A leucine on a loop of the target, the Halobacterial output domain-containing protein from Halobacteriales, offered a hydrophobic side chain for a 94-residue minibinder to gather around. All structures and effects on binding described here came from computer prediction, not from experiment.

Target sequence: MRRRVTDGGNSVDPTDRTAVRDHLERFSGSGTVTETDDGTLRADFSGRTHVAVAPDGTLDTGMPLHSFAGTPERLVFDHDSGELRAELDGESVYVFRRP

Starting binder: RKRRFNELIVFRFYDEDGRENYVAIDADEEDGVYSIILYYDGSYSEYLFKNEEAFEATLKEQFGEDGESLREYFESEGIEYEEDEEAYDIIANI

Predicted complex (target, then binder):
């Protein structure tokens, strides 16, 4: 059984661009989310870490060393804890906590 | 294809501001827990794997067996690092 908080989050369809933009801006700060030419919504933290969600729902997060990339069924934004969780088959497969 | 299961490898490395950053590669076969944790520049990330096969595939691709690709990266970039599995307690409480 995972010990992560799963009940306090806002579950978002990763292909719902309005919902993703709203929650990502709330997660990273108003006016901090950018959109790339291919429609990917991206938030940068300190310029070295990022969270990005493509129009098809693909989550790309990472740092200069290595990154996560995957296509989750759900994104869960827990704004109180500062965590973003990617879920597949009802389970978290990736957790990002903002600085 | 072998790594030492029930194994924890923790890298501690320093950025240009002198902050401590970490990568933890954690496999516990008995509990079926496999994860890769990165703590960098105040951000925490954790990749969670459902089984050993997925864990090993990702580990080999991104970090090399026993983290060898990461060691090569640190050395090529002149990044100061050390391996210290006791640092896992710090990461686990972040």
């Amino acid at each position: 059984m995972r010990r992560r908080v799963t009940d306090g989050g806002n579950s978002v369809d990763p292909t719902d661009r309005t919902a993703v933009r709203d929650h990502l801006e709330r997660f990273s700060g108003s006016g901090t989310v950018t959109e790339t030419d291919d429609g990917t919504l991206r938030a940068d933290f300190s310029g070295r870490t990022h969270v990005a969600v493509a129009p098809d729902g693909t989550l790309d997060t990472g740092m200069p060393l290595h990154s996560f990339a995957g296509t989750p069924e759900r994104l869960v934004f827990d704004h109180d804890s500062g965590e973003l969780r990617a879920e597949l088959d009802g389970e978290s497969v990736y957790v990002f906590r903002r600085p | 294809r072998k790594r030492r299961f029930n194994e924890l490898i923790v890298f501690r490395f320093y950025d240009e501001d002198g902050r401590e950053n970490y990568v933890a590669i954690d496999a516990d076969e008995e509990d079926g827990v496999y994860s890769i944790i990165l703590y960098y520049d105040g951000s925490y990330s954790e990749y969670l794997f459902k089984n050993e096969e997925a864990f090993e595939a990702t580990l080999k691709e991104q970090f090399g067996e026993d983290g060898e690709s990461l060691r090569e990266y640190f050395e090529s970039e002149g990044i100061e690092y050390e391996e210290d599995e006791e640092a896992y307690d710090i990461i686990a409480n972040i």

That leucine, L65, initially lay against binder F13, L70, Y73 and F74. Nearby, the binder's fourth strand paired with a target strand, through backbone hydrogen bonds from Y44, E46 and L48 to target R97, V95 and V93. Each trial placed substitutions on the template, meaning the best design so far.

In trial 1, the predicted effect of F13K/S43Q on binding was unfavorable. On the binder's first strand, K13 gave up phenylalanine's contact with target L65, and binder Y73 lost its own. On the fourth, Q43 reached target M63 and P99 but dropped serine's hydrogen bond to T49. Uncovering the leucine was a plausible cost, though neither substitution was tried alone.

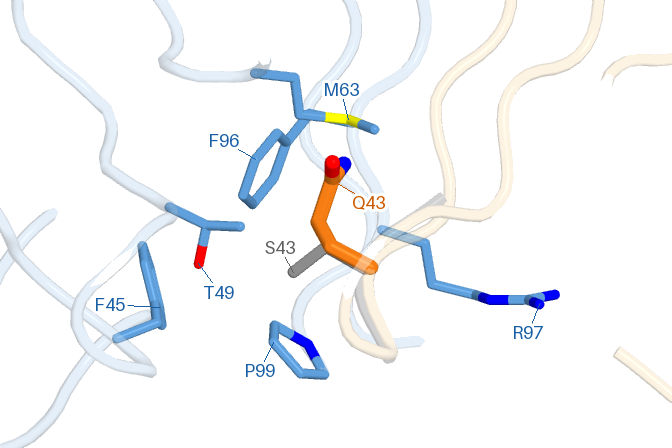
S43Q near target T49, M63, F96 and P99, with the old side chain gray, the new one orange and target residues blue. Each close-up shows one of several predicted models, with close polar atoms joined by dashes; only those that persist from model to model count as bonds in the text.

For F13Y/G42L, in trial 2, predicted binding was essentially unchanged relative to the template. Y13 kept an aromatic ring on target L65, and the loop residue L42 rested on target P99, which glycine had only grazed. The added contact brought no evident gain.

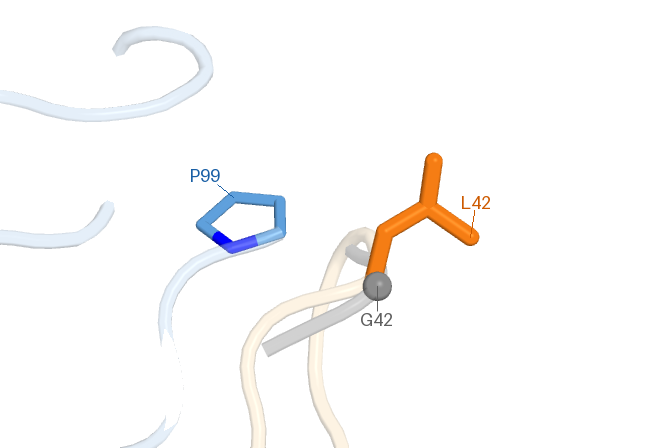
G42L beside target P99.

The predicted affinity conferred by S45P, in trial 3, trailed the template's by far. Proline kept serine's contact with target Y94 and added M63, while binder I94 lost its hydrogen bond to target R97. Proline has no backbone NH and suits strands poorly, so it probably strained the pairing strand.

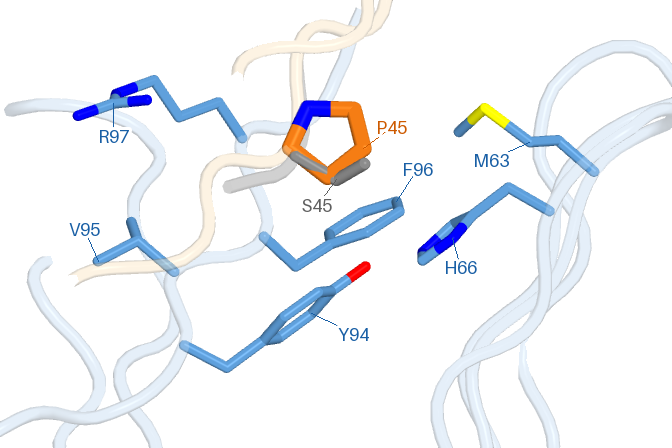
S45P near target M63, Y94 and F96.

In trial 4, Y44M had a roughly null predicted effect on binding. Methionine, like tyrosine, lay against target R97 and kept the backbone hydrogen bond, which suggested that the ring was dispensable here.

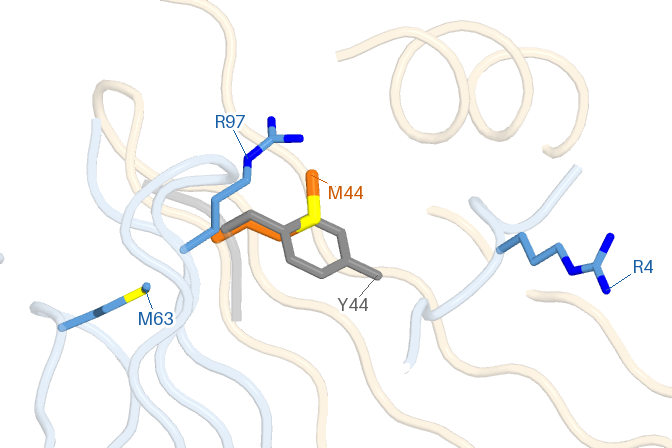
Y44M with target R4, M63 and R97.

With S45I/E46V, in trial 5, predicted binding weakened. I45 extended beyond target Y94 to M63, H66 and F96, and V46 kept the backbone bond to V95, but binder L48 lost its packing against target V93. Both new residues generally suit strands, and the contacts did not clearly explain the decline.

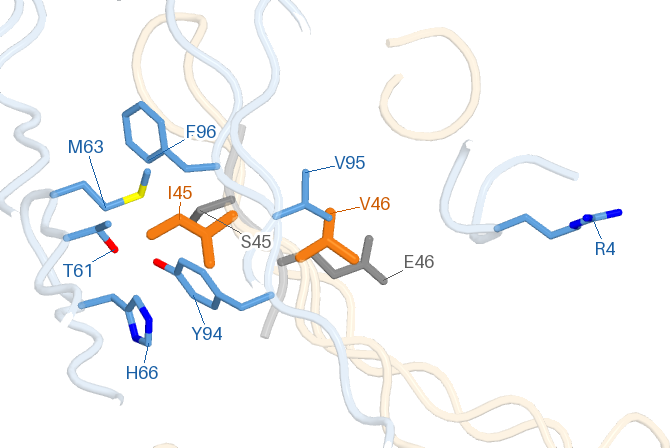
S45I/E46V near target M63, H66, Y94, V95 and F96.

The predicted affinity conferred by R3H/S43A, in trial 6, exceeded the template's, and both substitutions were carried forward. Binder loop position 3 had no stable target contact before or after. A43 surrendered the hydrogen bond to target T49 and sat against F96 and P99. A methyl group plausibly suited that nonpolar patch better than a hydroxyl, although its contribution was not isolated.

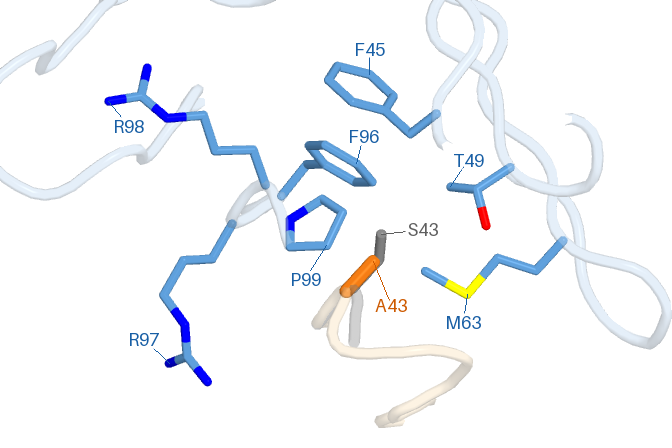
S43A near target T49, F96 and P99.

In trial 7, the predicted effect of A43E/F74E was strongly unfavorable. The complex could not be modelled with confidence, so the new contacts were unknown. A43 had faced target F96 and P99, and F74, on the second helix, had brushed L65. Either charge could have been costly in such nonpolar surroundings.

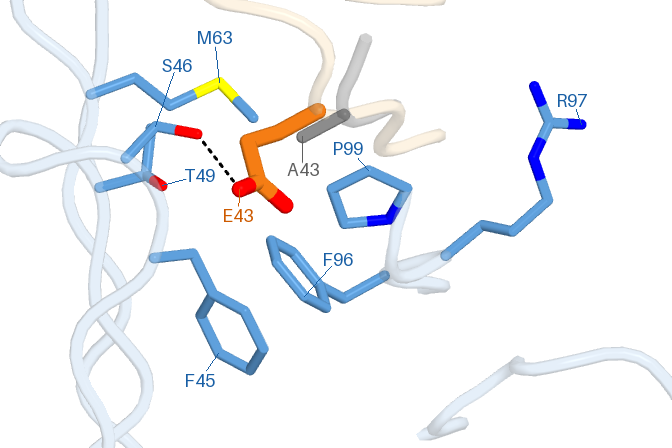
A43E with target T49, M63, F96 and P99.

For L38F/A43Y, in trial 8, predicted binding stayed about level. On the third strand, F38 touched target L65 and H66, where leucine had touched M63 and H66. Y43 kept target F96 and P99, added F45, T49 and R98, and hydrogen-bonded to S46. The larger residues found room, but the template was retained.

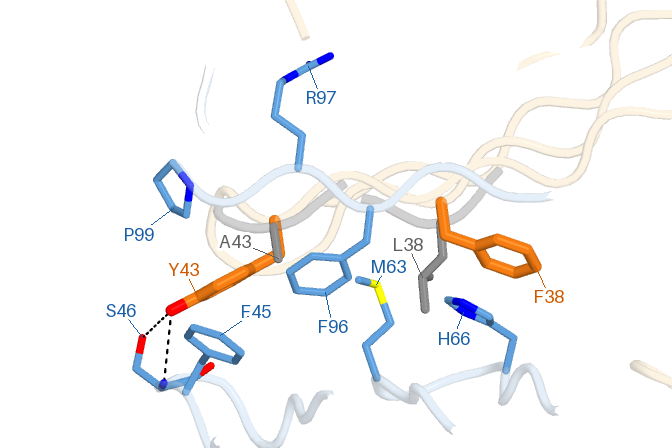
L38F/A43Y near target F45, S46, M63, H66, F96 and P99.

The modelled affinity of F74L, in trial 9, roughly equaled the template's. Leucine lost phenylalanine's marginal contact with target L65; binder Y73 also left L65, and binder K50 lost its salt bridge to target D89. These contacts appeared expendable in this setting.

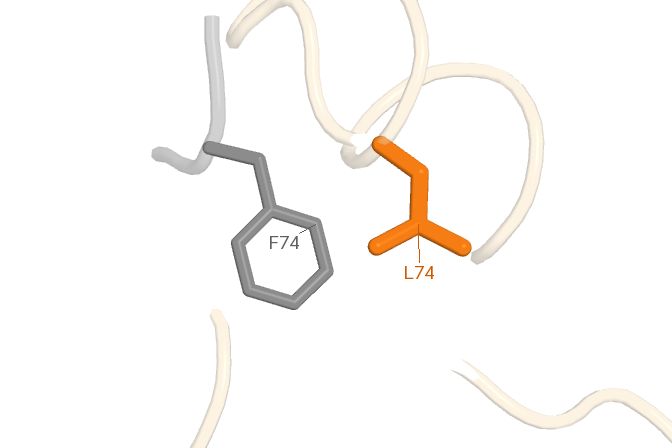
F74L, with the old binder laid onto the new pose and no target residue close enough to draw.

In trial 10, the predicted effect of D41N/E46K was unfavorable. The loop residue N41 lay against target G47, whereas aspartate had skimmed S46 and P99. K46 kept the backbone bond to target V95, while binder L38 lost target H66. Both substitutions made the binder more positive, possibly a drawback beside a strand bearing target R97.

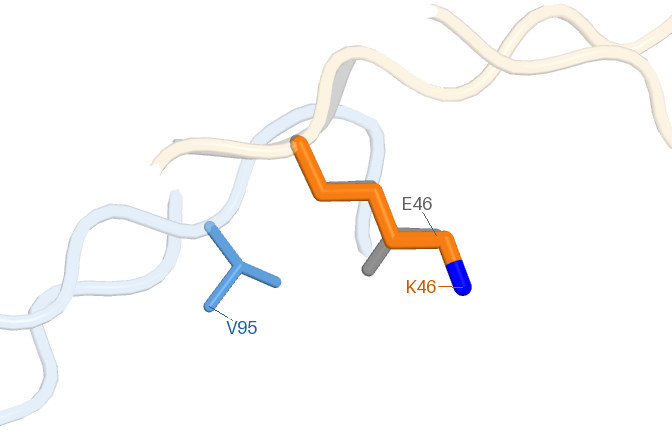
E46K beside target V95.

With A43Y/Y44M, in trial 11, predicted binding weakened. M44 preserved the contacts with target R97, and Y43 added F45 and R98 to alanine's partners, this time without bonding to S46. Each substitution had appeared in an earlier neutral trial, a reminder that tolerance can depend on neighboring residues.

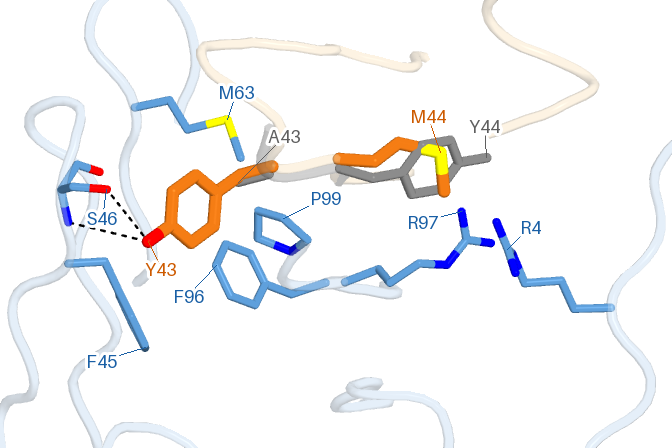
A43Y/Y44M near target F45, F96, R97 and P99.

The predicted affinity conferred by A43G/Y73E, in trial 12, fell far below the template's. G43 lost alanine's contact with target F96 and hardly reached P99. On the second helix, E73 still touched target L65, but as a charged residue replacing an aromatic one. A more flexible strand, a poorer partner for the leucine, or both might have been responsible.

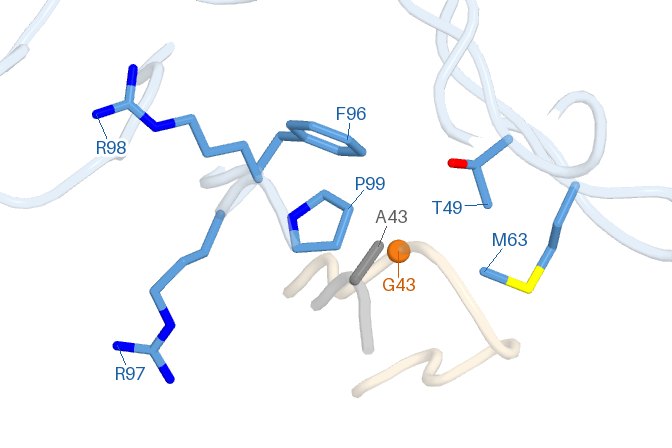
A43G near target M63, F96, R97 and P99.

In trial 13, Y39D had an unfavorable predicted effect. This third-strand tyrosine had only brushed target R97, and aspartate formed no lasting contact despite its complementary charge. Aspartate is a poor strand former, so the cost may have arisen within the binder.

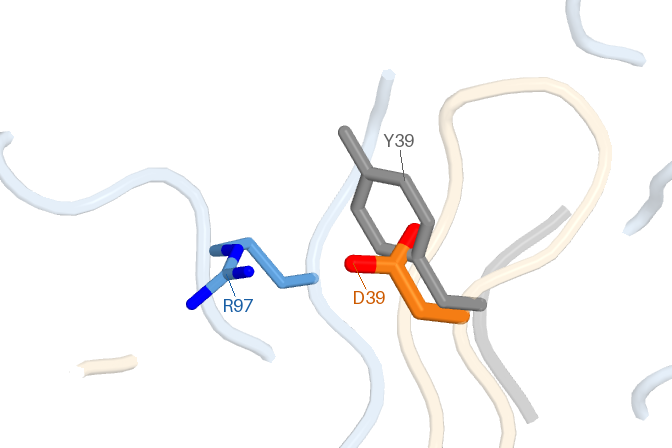
Y39D with target R97.

For Y47E, in trial 14, predicted binding improved, and this design became the template. On the pairing strand, glutamate kept tyrosine's contact with target F68 and added packing and a hydrogen bond with H66. Binder I36 replaced L38 against that histidine, and binder Y40 and D41 settled against target G47. A carboxylate can accept a hydrogen bond from histidine, a likely source of this single substitution's benefit.

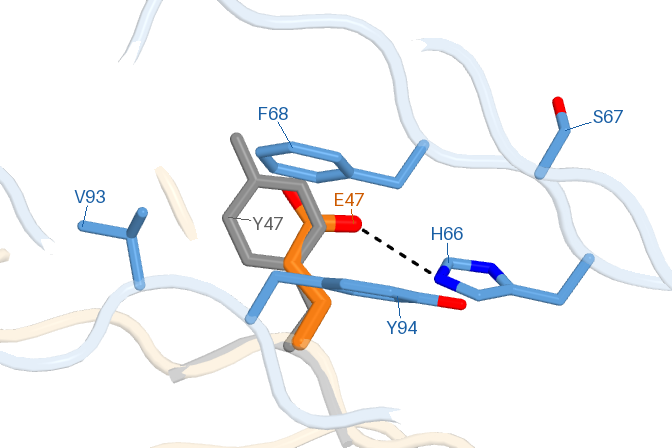
Y47E near target H66 and F68.

The predicted affinity conferred by D41N, in trial 15, about matched the template's. Asparagine stayed against target G47 but lost aspartate's hydrogen bond to its backbone. This tolerance pointed toward E46K as the liability in trial 10, although the template had since changed.

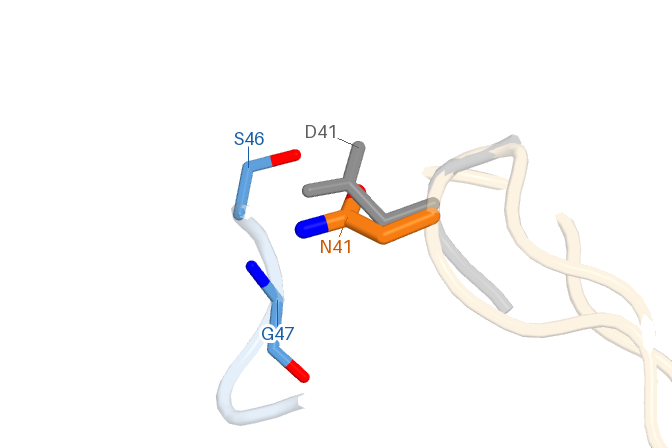
D41N beside target S46 and G47.

In trial 16, the predicted effect of E7K/S45R was close to null. Binder loop position 7 had no stable target contact either way. R45 traded serine's contact with target Y94 for M63 and F96, and hydrogen-bonded to T49 and the backbone of T61. Binder D41 lost its bond to target G47, and binder E47 its packing on target H66, so gains and losses may have cancelled.

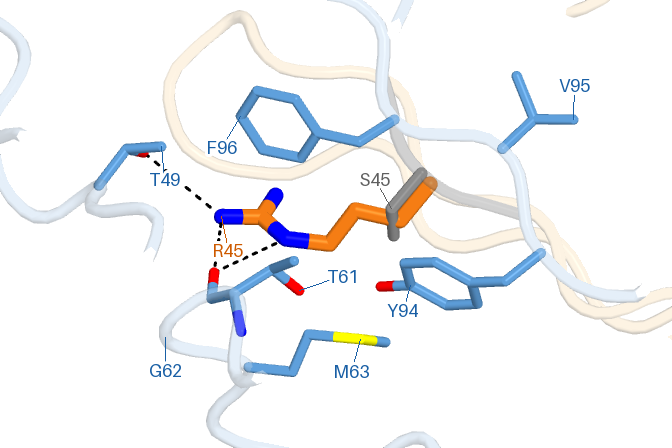
S45R near target T49, T61, M63, Y94 and F96.

With I36Q/Y39L, in trial 17, predicted binding weakened. On the third strand, Q36 kept isoleucine's contact with target H66 and added a hydrogen bond. L39 lost tyrosine's slight contact with target R97, and binder L70 left target L65. Both trials that replaced Y39 fared worse, hinting at a structural role, though I36Q could have contributed here.

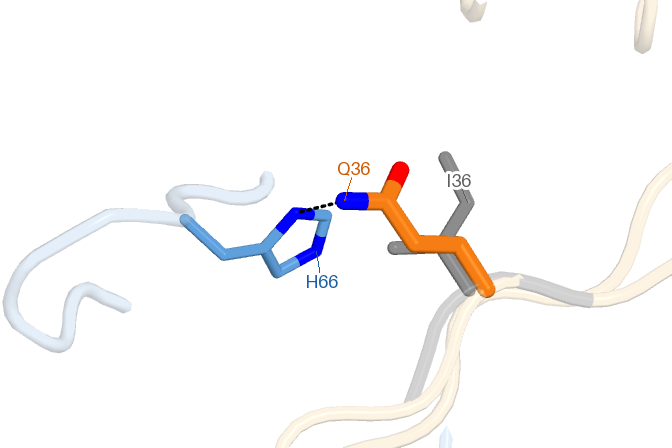
I36Q beside target H66.

The predicted affinity conferred by L48I/F63Y, in trial 18, exceeded the template's, and both substitutions were kept. I48 preserved the backbone bond to target V93 and the packing on S92 and V93, exchanging Y94 for target R3. On the first helix, Y63 packed against target L65, which phenylalanine had scarcely reached, and hydrogen-bonded to its backbone. Binder V23 joined it at the leucine, and binder L38 regained target H66. Isoleucine's strand preference and tyrosine's hydroxyl were both plausible contributors.

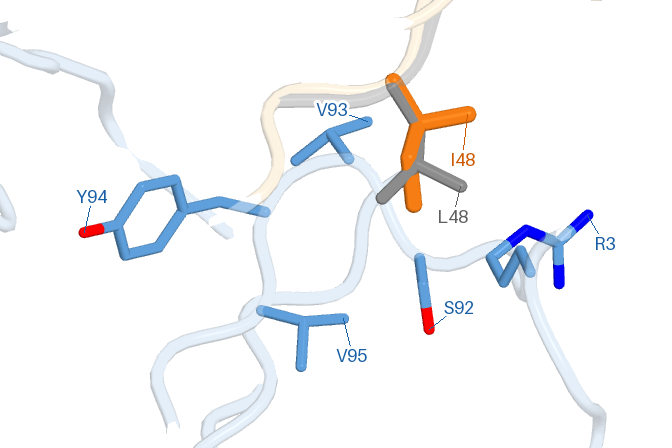
L48I near target R3, S92, V93 and Y94.

The best design overall carried R3H/S43A/Y47E/L48I/F63Y. It was predicted to bind far better than the starting binder, with a confidently modelled interface.

Final binder: RKHRFNELIVFRFYDEDGRENYVAIDADEEDGVYSIILYYDGAYSEEIFKNEEAFEATLKEQYGEDGESLREYFESEGIEYEEDEEAYDIIANI

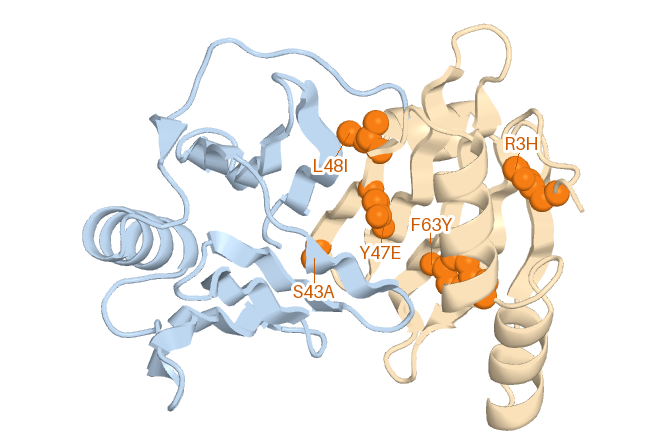
The whole final complex, with the target pale blue, the binder pale orange and side chains that differ from the start as orange spheres.

For this target, the predictions favored a binder strand whose positions 44, 46 and 48 paired with target R97, V95 and V93. Along it, they favored alanine at 43 against target F96 and P99, glutamate at 47 as a partner for target H66, and isoleucine at 48. Around target L65, they favored a largely hydrophobic cluster of binder V23, L70, Y73 and aromatic residues at 13 and 63, with tyrosine at 63 also bonding to the target backbone. Only the benefit of Y47E was shown in isolation.

The clearest things to avoid were proline at binder position 45 and aspartate at 39. Less certainly, since they came in pairs, the predictions disfavored charges at 13, 73 or 74, glycine or glutamate at 43, and replacing E46. Extra contacts from bulkier side chains did not by themselves raise predicted affinity.